Mutations in a nanobody against an AlpA-family transcriptional regulator from Nannocystis

The target is a transcriptional regulator of the AlpA family from Nannocystis; the sequence shown may be one domain of it.

Target sequence: MGWKPASASSALLRASEVAEWIGSTEAQVRNMRARAQLPPPVKIPGLGVRWLRSDLEKWLAQFGERH

The binder is a nanobody, and this is its starting sequence: QVQLQESGGGLVAAGGSLRLSCAASGNIDSINTMGWYRQAPGKERELVASILFERFTNYADSVKGRFTISRDNAKNTVYLAMASLKPEDTAVYYCAASDELIGKGGKLSESSVNYWGQGTQVTVSS

Predicted structure:
């Protein structure tokens, strides 16, 4: 419970964690969200907006990255 | 509005190296893909390389293995490292920026480019 996962290993990612993972900026991630250029996020009561890691992995696959 | 400013062009002997830079300023948060085009005298402008985020790159076949595109989001700058330069690489090189998401295997088309730099001359002497 108290351990901190490696970068982008969590099932849910904040905008800052998405930016770090894809090589963008947090401002660019917010811009892409506003323009519907990212998978739709989920809203978590008390936590705010998050992205499912699995959705981002599928989305990134279209750009040619392999896991 | 986005402004793109190239630098690093010049005269270099065949076999030499240059690094081009393109600094972006203004309303840059919508810029997802950046790239380099070149235009030699009497020829059509051609895509040299593109990069989505700091990560997904494409190269023209004629430059693969010799040129490397990279991007530094902290400096809002894209780079083109050019090695093993040939006289055929002589051209004006243009920075390009797009709000489209152009991944590996895709092509940043001229119609998708939202902003162009003014160009920087690269001349490779024999």
């Amino acid at each position: 419970m108290g351990w901190k996962p490696a970068s982008a290993s969590s099932a849910l990612l904040r905008a800052s964690e998405v930016a770090e993972w894809i090589g963008s900026t947090e401002a660019q991630v917010r811009n892409m969200r506003a323009r519907a250029q990212l998978p739709p996020p989920v809203k978590i009561p008390g936590l705010g907006v998050r992205w499912l890691r699995s959705d981002l992995e599928k989305w990134l696959a279209q750009f040619g990255e392999r896991h | 509005q986005v402004q793109l400013q190239e630098s690093g062009g010049g005269l270099v002997a065949a076999g030499g190296s240059l690094r081009l830079s393109c600094a972006a300023s203004g309303n840059i948060d919508s810029i997802n893909t950046m790239g380099w085009y070149r235009q030699a005298p009497g020829k059509e402008r051609e895509l040299v390389a593109s990069i989505l985020f700091e990560r997904f790159t494409n190269y023209a076949d004629s430059v693969k293995g010799r040129f490397t595109i990279s991007r530094d989001n902290a400096k809002n700058t894209v780079y083109l490292a050019m090695a093993s330069l040939k006289p055929e690489d002589t051209a004006v090189y243009y920075c390009a920026a797009s709000d489209e998401l152009i991944g590996k295997g895709g092509k940043l088309s001229e119609s998708s480019v939202n902003y162009w730099g003014q160009g920087t001359q690269v001349t490779v002497s024999s």

Residue numbers run sequentially along each chain as shown. Nobody has made or tested any of these binders: the structures and the binding effects alike are computed predictions.

The first variant carries L52Y/F56H, two mutations in the binder's CDR2, and is compared with the starting design, which serves as the reference. Its predicted binding is much weaker, so the reference stays. In the reference, L52 packs against the target's F63, and F56 lies over the target's L60, F63 and E65. For the variant, the prediction settles on no reliable binding arrangement, so the new side chains have no contacts to interpret. One plausible reason is that histidine, more polar than phenylalanine, suits the greasy surface of L60 and F63 less well, though the two mutations cannot be separated.

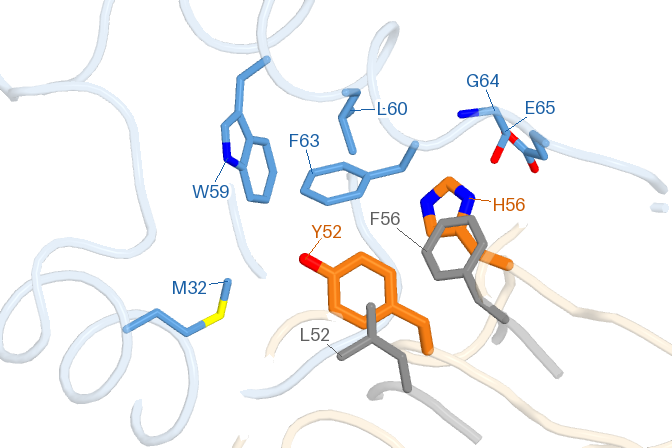
Close-up of L52Y/F56H, with the old side chains in gray, the new ones in orange and the target's M32, W59, L60, F63, G64 and E65 in blue. The close-ups each come from a single predicted structure, whose polar contacts are dashed; the discussion ignores those that don't recur across predictions.

Next comes F53K/F56A, again in CDR2 and again tried on the starting design. Predicted affinity is much lower, and the mutations are dropped. F53 normally packs among the target's I22, G23, S24, M32 and W59, while F56 covers L60, F63 and E65. Here too the variant has no dependable predicted placement on the target. Lysine probably fits poorly at 53 because its charge is a bad match for surroundings that include I22, M32 and W59; the loss of the ring at 56 may matter as well.

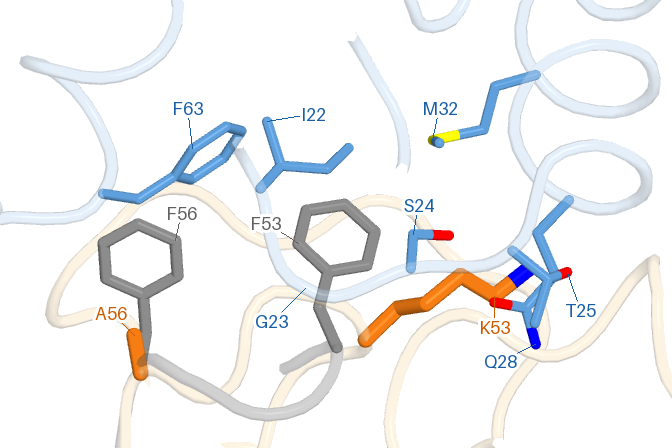
Close-up of F53K/F56A, with the variant laid onto the earlier design's pose and the target's I22, G23, S24, T25, Q28, M32 and F63 drawn.

The variant N32D/R55F changes one residue in CDR1 and one in CDR2. Its predicted binding is much weaker, and the starting design remains the reference. There, N32 packs on the target's M32 and hydrogen-bonds to its Q37. The side chain of R55 hydrogen-bonds to the backbone of the target's W21, packs on I22 and forms a salt bridge with E65. None of these contacts can be traced in the variant, whose binding position is unresolved. Phenylalanine has no charge with which to replace the salt bridge, which may be part of the problem.

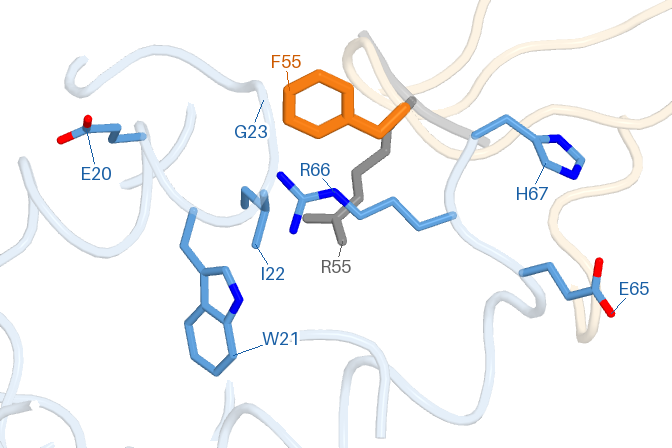
Close-up of R55F, with the target's E20, W21, I22, G23, E65, R66 and H67 drawn.

E54Q/F56W places two new side chains side by side in CDR2. Predicted affinity is higher, and this variant becomes the reference. Q54 does what E54 did: it packs on the target's G23 and shares a backbone-to-backbone hydrogen bond with it. W56 still packs on the target's L60 and F63, and now also reaches I22 and R66, while its side chain hydrogen-bonds to the backbone of G64. The contact with E65 is gone. Nearby, the unchanged R55 gains side-chain hydrogen bonds to the backbone of the target's E20 and I22, and packs on G23. The larger aromatic surface of tryptophan likely helps, although the pairing leaves open a contribution from Q54.

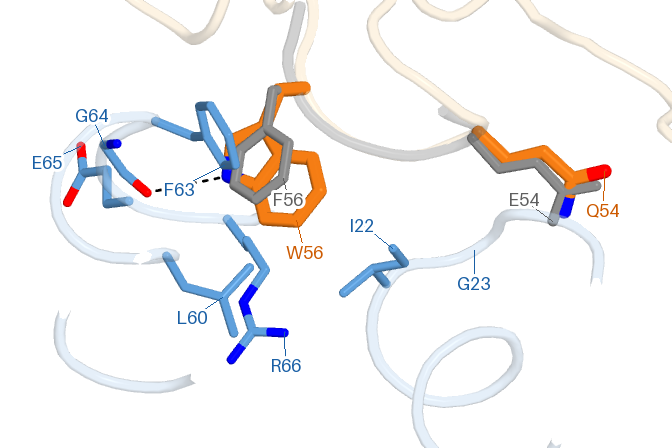
Close-up of E54Q/F56W, with the target's I22, G23, L60, F63, G64, E65 and R66 drawn.

Starting from that reference, D29E/W56Y alters CDR1 and CDR2. Predicted binding is weaker, so W56 and D29 are kept. E29 holds the old packing on the target's A27 and adds N31. Y56 still packs on L60 and F63 and touches G64, but it loses I22, R66 and the hydrogen bond to the backbone of G64. Tyrosine's smaller ring system may simply cover less of the target. Elsewhere, R55 loses its hydrogen bonds to the backbone of E20 and I22 and its packing on G23, while N73, in the framework, gains one to the backbone of S24.

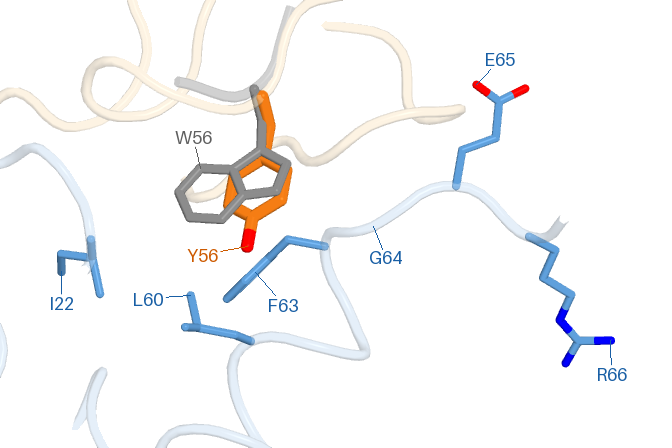
Close-up of W56Y, with the target's I22, L60, F63, G64, E65 and R66 drawn.

R55K/L101F pairs a CDR2 mutation with one in CDR3. Predicted affinity is much lower, and the reference is unchanged. R55 had hydrogen-bonded through its side chain to the backbone of the target's E20, W21 and I22; K55 makes only marginal contact with W21 and I22. F101, by contrast, packs more widely than L101, adding the target's M32, Q37 and W59 to F63, while the binder's N32 loses its packing on M32. Lysine keeps the positive charge but has fewer hydrogen-bonding groups than arginine, which could explain the thinner contacts at 55. The broader packing at 101 does not rescue the pair.

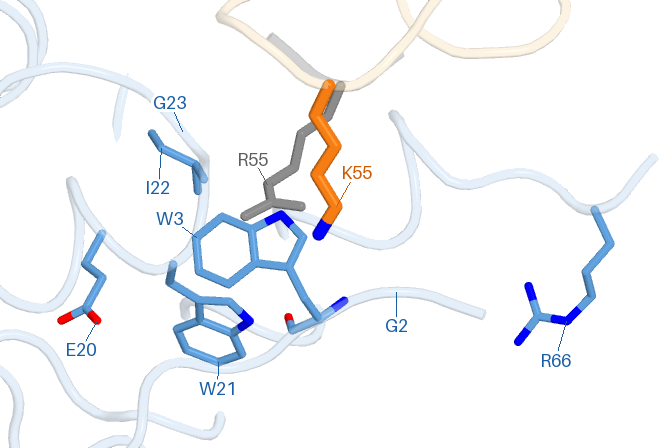
Close-up of R55K, with the target's G2, W3, E20, W21, I22, G23 and R66 drawn.

D29E/S30N changes two neighbors in CDR1. Predicted binding is weaker, and neither mutation is carried forward. E29 keeps its packing on the target's A27, adds N31, and forms a hydrogen bond to N31 through its own backbone. N30, like S30, sits only at the edge of the target's N31 and R35. R55 again loses its hydrogen bonds to the backbone of E20 and I22 and its packing on G23. The local contacts look richer, not poorer, so they do not explain the result.

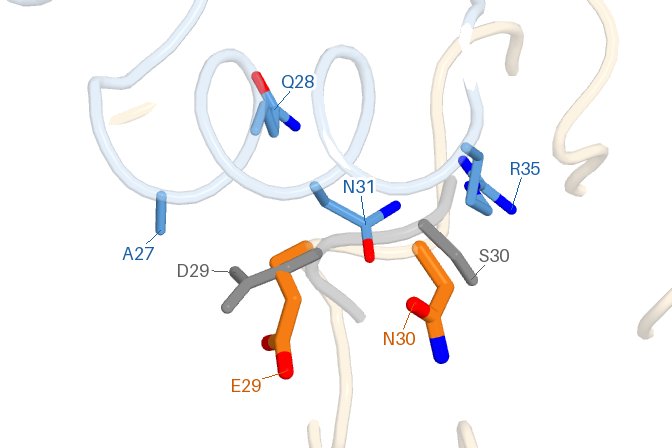
Close-up of D29E/S30N, with the target's A27, Q28, N31 and R35 drawn.

L52Y/W56D returns to CDR2. Predicted affinity is much lower, and the reference stands. L52 packs on the target's F63, and W56 packs on I22, L60, F63 and R66 while bonding to the backbone of G64. With both replaced, no trustworthy arrangement emerges. Aspartate is small, charged and without an aromatic ring, so it is unlikely to replace tryptophan's packing on this patch.

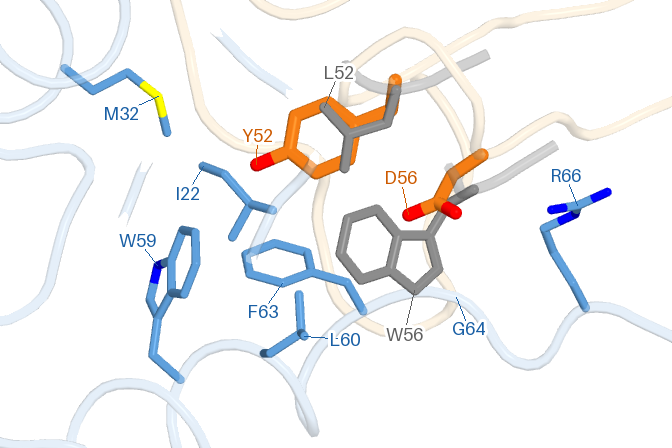
Close-up of L52Y/W56D, with the target's I22, M32, W59, L60, F63, G64 and R66 drawn.

S30I/L52I puts isoleucine into both CDR1 and CDR2. Predicted binding is much weaker, so both mutations are discarded. Yet the mutated positions look little changed: I30 stays at the fringe of the target's N31 and R35, and I52 still packs on F63. L101 gains packing on Q37, but R55 loses its hydrogen bond to the backbone of I22, and K104 loses its backbone-to-backbone hydrogen bond with F63. Those losses fit the direction of the result, but do not show which mutation causes it.

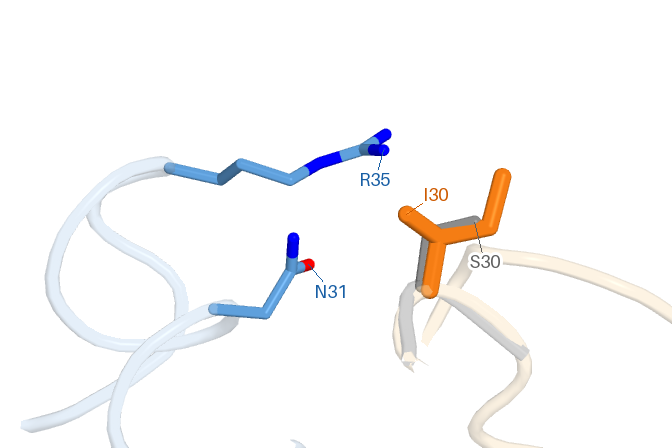
Close-up of S30I, with the target's N31 and R35 drawn.

L52N/G103E combines a CDR2 mutation with one in CDR3. Predicted affinity is much lower, leaving the reference in place. L52 packs on the target's F63, and G103 only grazes the same residue. The variant gives no reliable picture of its contacts. Asparagine is polar where leucine is greasy, a likely disadvantage against F63, but the new charge at 103 could also contribute.

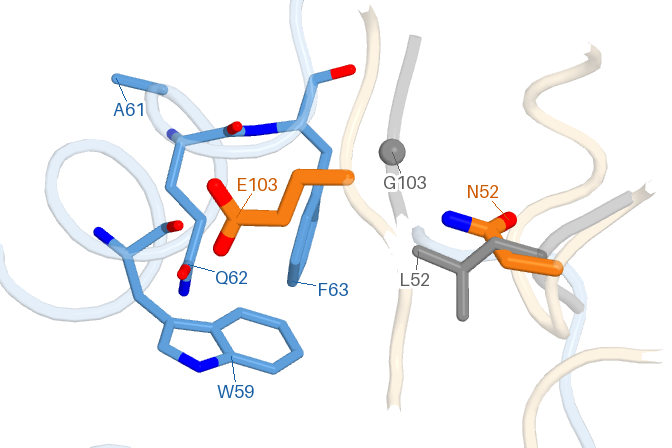
Close-up of L52N/G103E, with the variant laid onto the earlier design's pose and the target's W59, A61, Q62 and F63 drawn.

I31V/K104Y touches CDR1 and CDR3. Predicted binding is stronger, and this variant becomes the new reference. V31 preserves the hydrogen bond that I31 makes through its backbone to the target's Q28. Y104 preserves the backbone-to-backbone hydrogen bond with F63 and adds packing on G64, E65 and R66. D29 now also packs on N31, and N73 hydrogen-bonds to the backbone of S24. R55 gives up its bonds to the backbone of E20 and I22 and its packing on I22, but keeps the one to W21. Tyrosine's aromatic surface probably accounts for the added packing at 104; the separate effect of V31 is unknown.

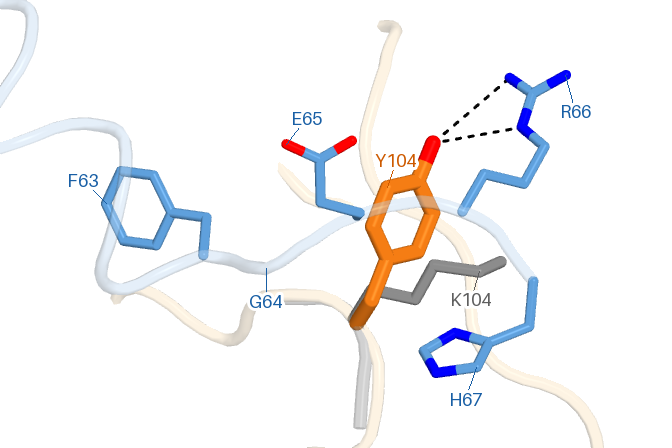
Close-up of K104Y, with the target's F63, G64, E65, R66 and H67 drawn.

Built on this new reference, L52F/L101I exchanges one hydrophobic side chain for another in CDR2 and in CDR3. Predicted affinity is much lower, and both leucines stay. Each packs on the target's F63 in the reference, whereas the variant has no settled binding position. Since both replacements remain hydrophobic, side-chain shape may matter here, at one position or both.

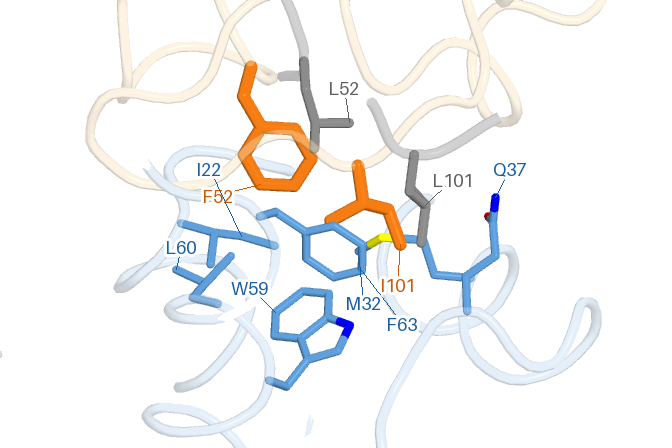
Close-up of L52F/L101I, with the target's I22, M32, Q37, W59, L60 and F63 drawn.

F53I/R55K changes two CDR2 residues. Predicted binding is much weaker, and the reference does not move. F53 packs on the target's I22, G23, S24 and M32, and the side chain of R55 hydrogen-bonds to the backbone of W21. Neither contact can be followed into the variant, which lacks a dependable placement. Isoleucine is hydrophobic but has no aromatic ring, so it may fill the space at 53 less well; K55 may add to the loss.

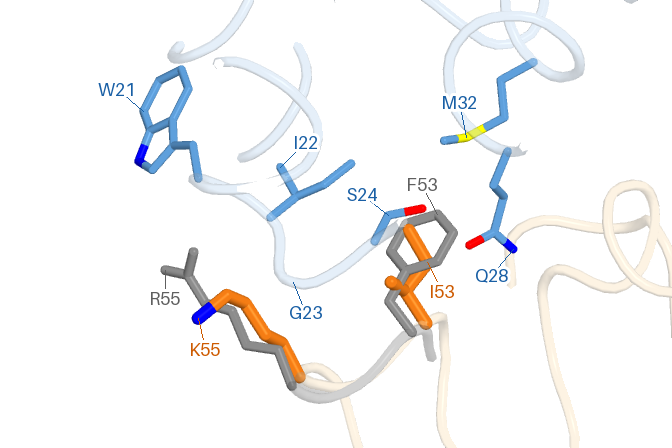
Close-up of F53I/R55K, with the target's W21, I22, G23, S24, Q28 and M32 drawn.

I28N/Y104E pairs CDR1 with CDR3. Predicted affinity is lower, and Y104 and I28 are retained. N28, like I28, comes only marginally near the target's Q28. E104 keeps the backbone-to-backbone hydrogen bond with F63 and the packing on G64, and gains a hydrogen bond to H67, but no longer packs on E65 or R66. R55 regains packing on I22. The loss of tyrosine's aromatic surface is a reasonable explanation, with the part played by N28 unresolved.

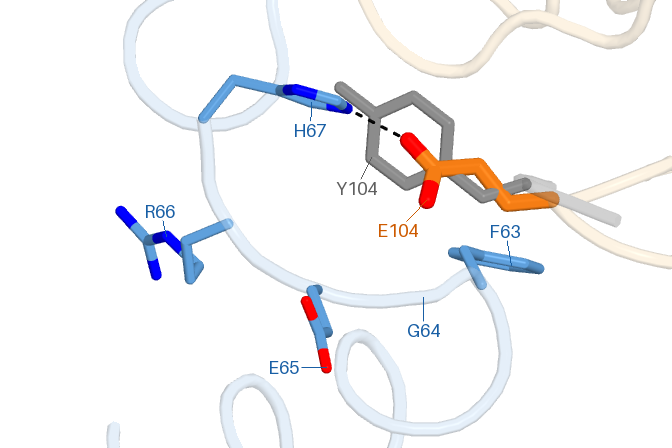
Close-up of Y104E, with the target's F63, G64, E65, R66 and H67 drawn.

D29I/D99W removes an acidic residue from CDR1 and another from CDR3. Predicted binding is much weaker, so the reference keeps both. I29 still packs on the target's N31 but loses A27. W99 retains the hydrogen bond from its backbone to Q37, but loses both the packing on R35 and the salt bridge with it. Tryptophan carries no negative charge to pair with R35, a likely cost, though I29 may contribute.

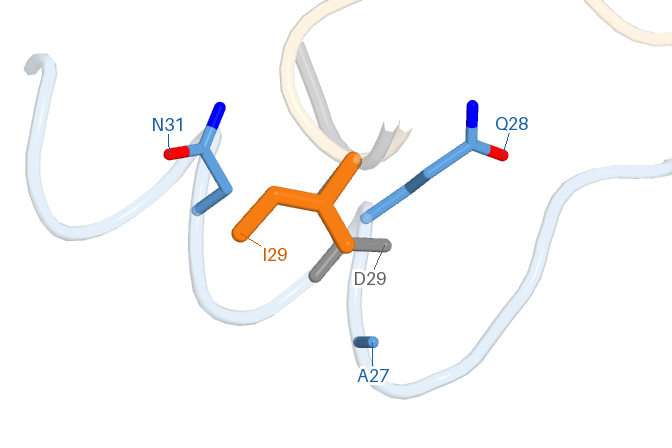
Close-up of D29I, with the target's A27, Q28 and N31 drawn.

Q54Y/D99E works in CDR2 and CDR3. Predicted affinity is much lower, and the variant is set aside. Y54 packs on the target's I22 as well as G23, but the backbone-to-backbone hydrogen bond with G23 disappears. E99 keeps the salt bridge with R35 and the backbone hydrogen bond to Q37, yet loses its packing on R35. D29 also stops packing on N31. The bulk of tyrosine may disturb the backbone contact at 54, but glutamate's extra length at 99 could matter too.

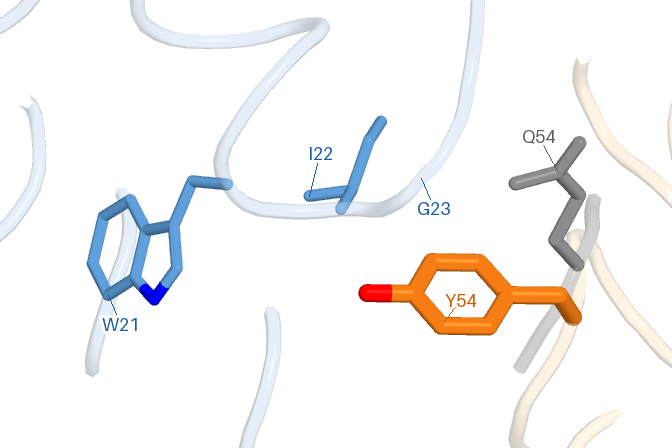
Close-up of Q54Y, with the target's W21, I22 and G23 drawn.

The best design overall is therefore the reference that carries E54Q, F56W, I31V and K104Y, with stronger predicted binding than the starting design. Its full sequence is: QVQLQESGGGLVAAGGSLRLSCAASGNIDSVNTMGWYRQAPGKERELVASILFQRWTNYADSVKGRFTISRDNAKNTVYLAMASLKPEDTAVYYCAASDELIGYGGKLSESSVNYWGQGTQVTVSS

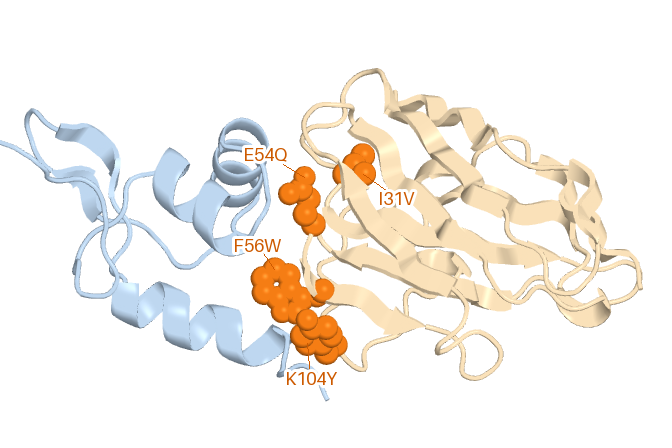
The whole final complex, with the target in pale blue, the binder in pale orange and the side chains that differ from the start as orange spheres.

Taken together, the predictions favor a hydrophobic and aromatic CDR2 against this target. Leucine at 52 packs on the target's F63, and tyrosine, isoleucine, asparagine and phenylalanine all accompany large predicted losses there, always alongside another mutation. Phenylalanine at 53 suits the surroundings of I22 and M32 better than lysine or isoleucine appears to. At 56, a broad aromatic side chain is favored, tryptophan most of all, over I22, L60 and F63; small, polar or charged replacements are best avoided. Arginine at 55 is worth keeping for its bond to the backbone of W21, since neither phenylalanine nor lysine fares well.

In CDR3, position 99 calls for a negative charge facing the target's R35, and aspartate looks safer than the longer glutamate. Tyrosine at 104 adds useful packing around G64, E65 and R66, and leucine at 101 remains the safer choice beside F63. At 54, glutamine is compatible with the backbone bond to G23, while bulky tyrosine is a risk. In CDR1, extra contacts from glutamate at 29 bring no predicted benefit, and valine at 31 is tolerated. Because mutations were always tried in pairs, these preferences are inferences about each position, not isolated effects.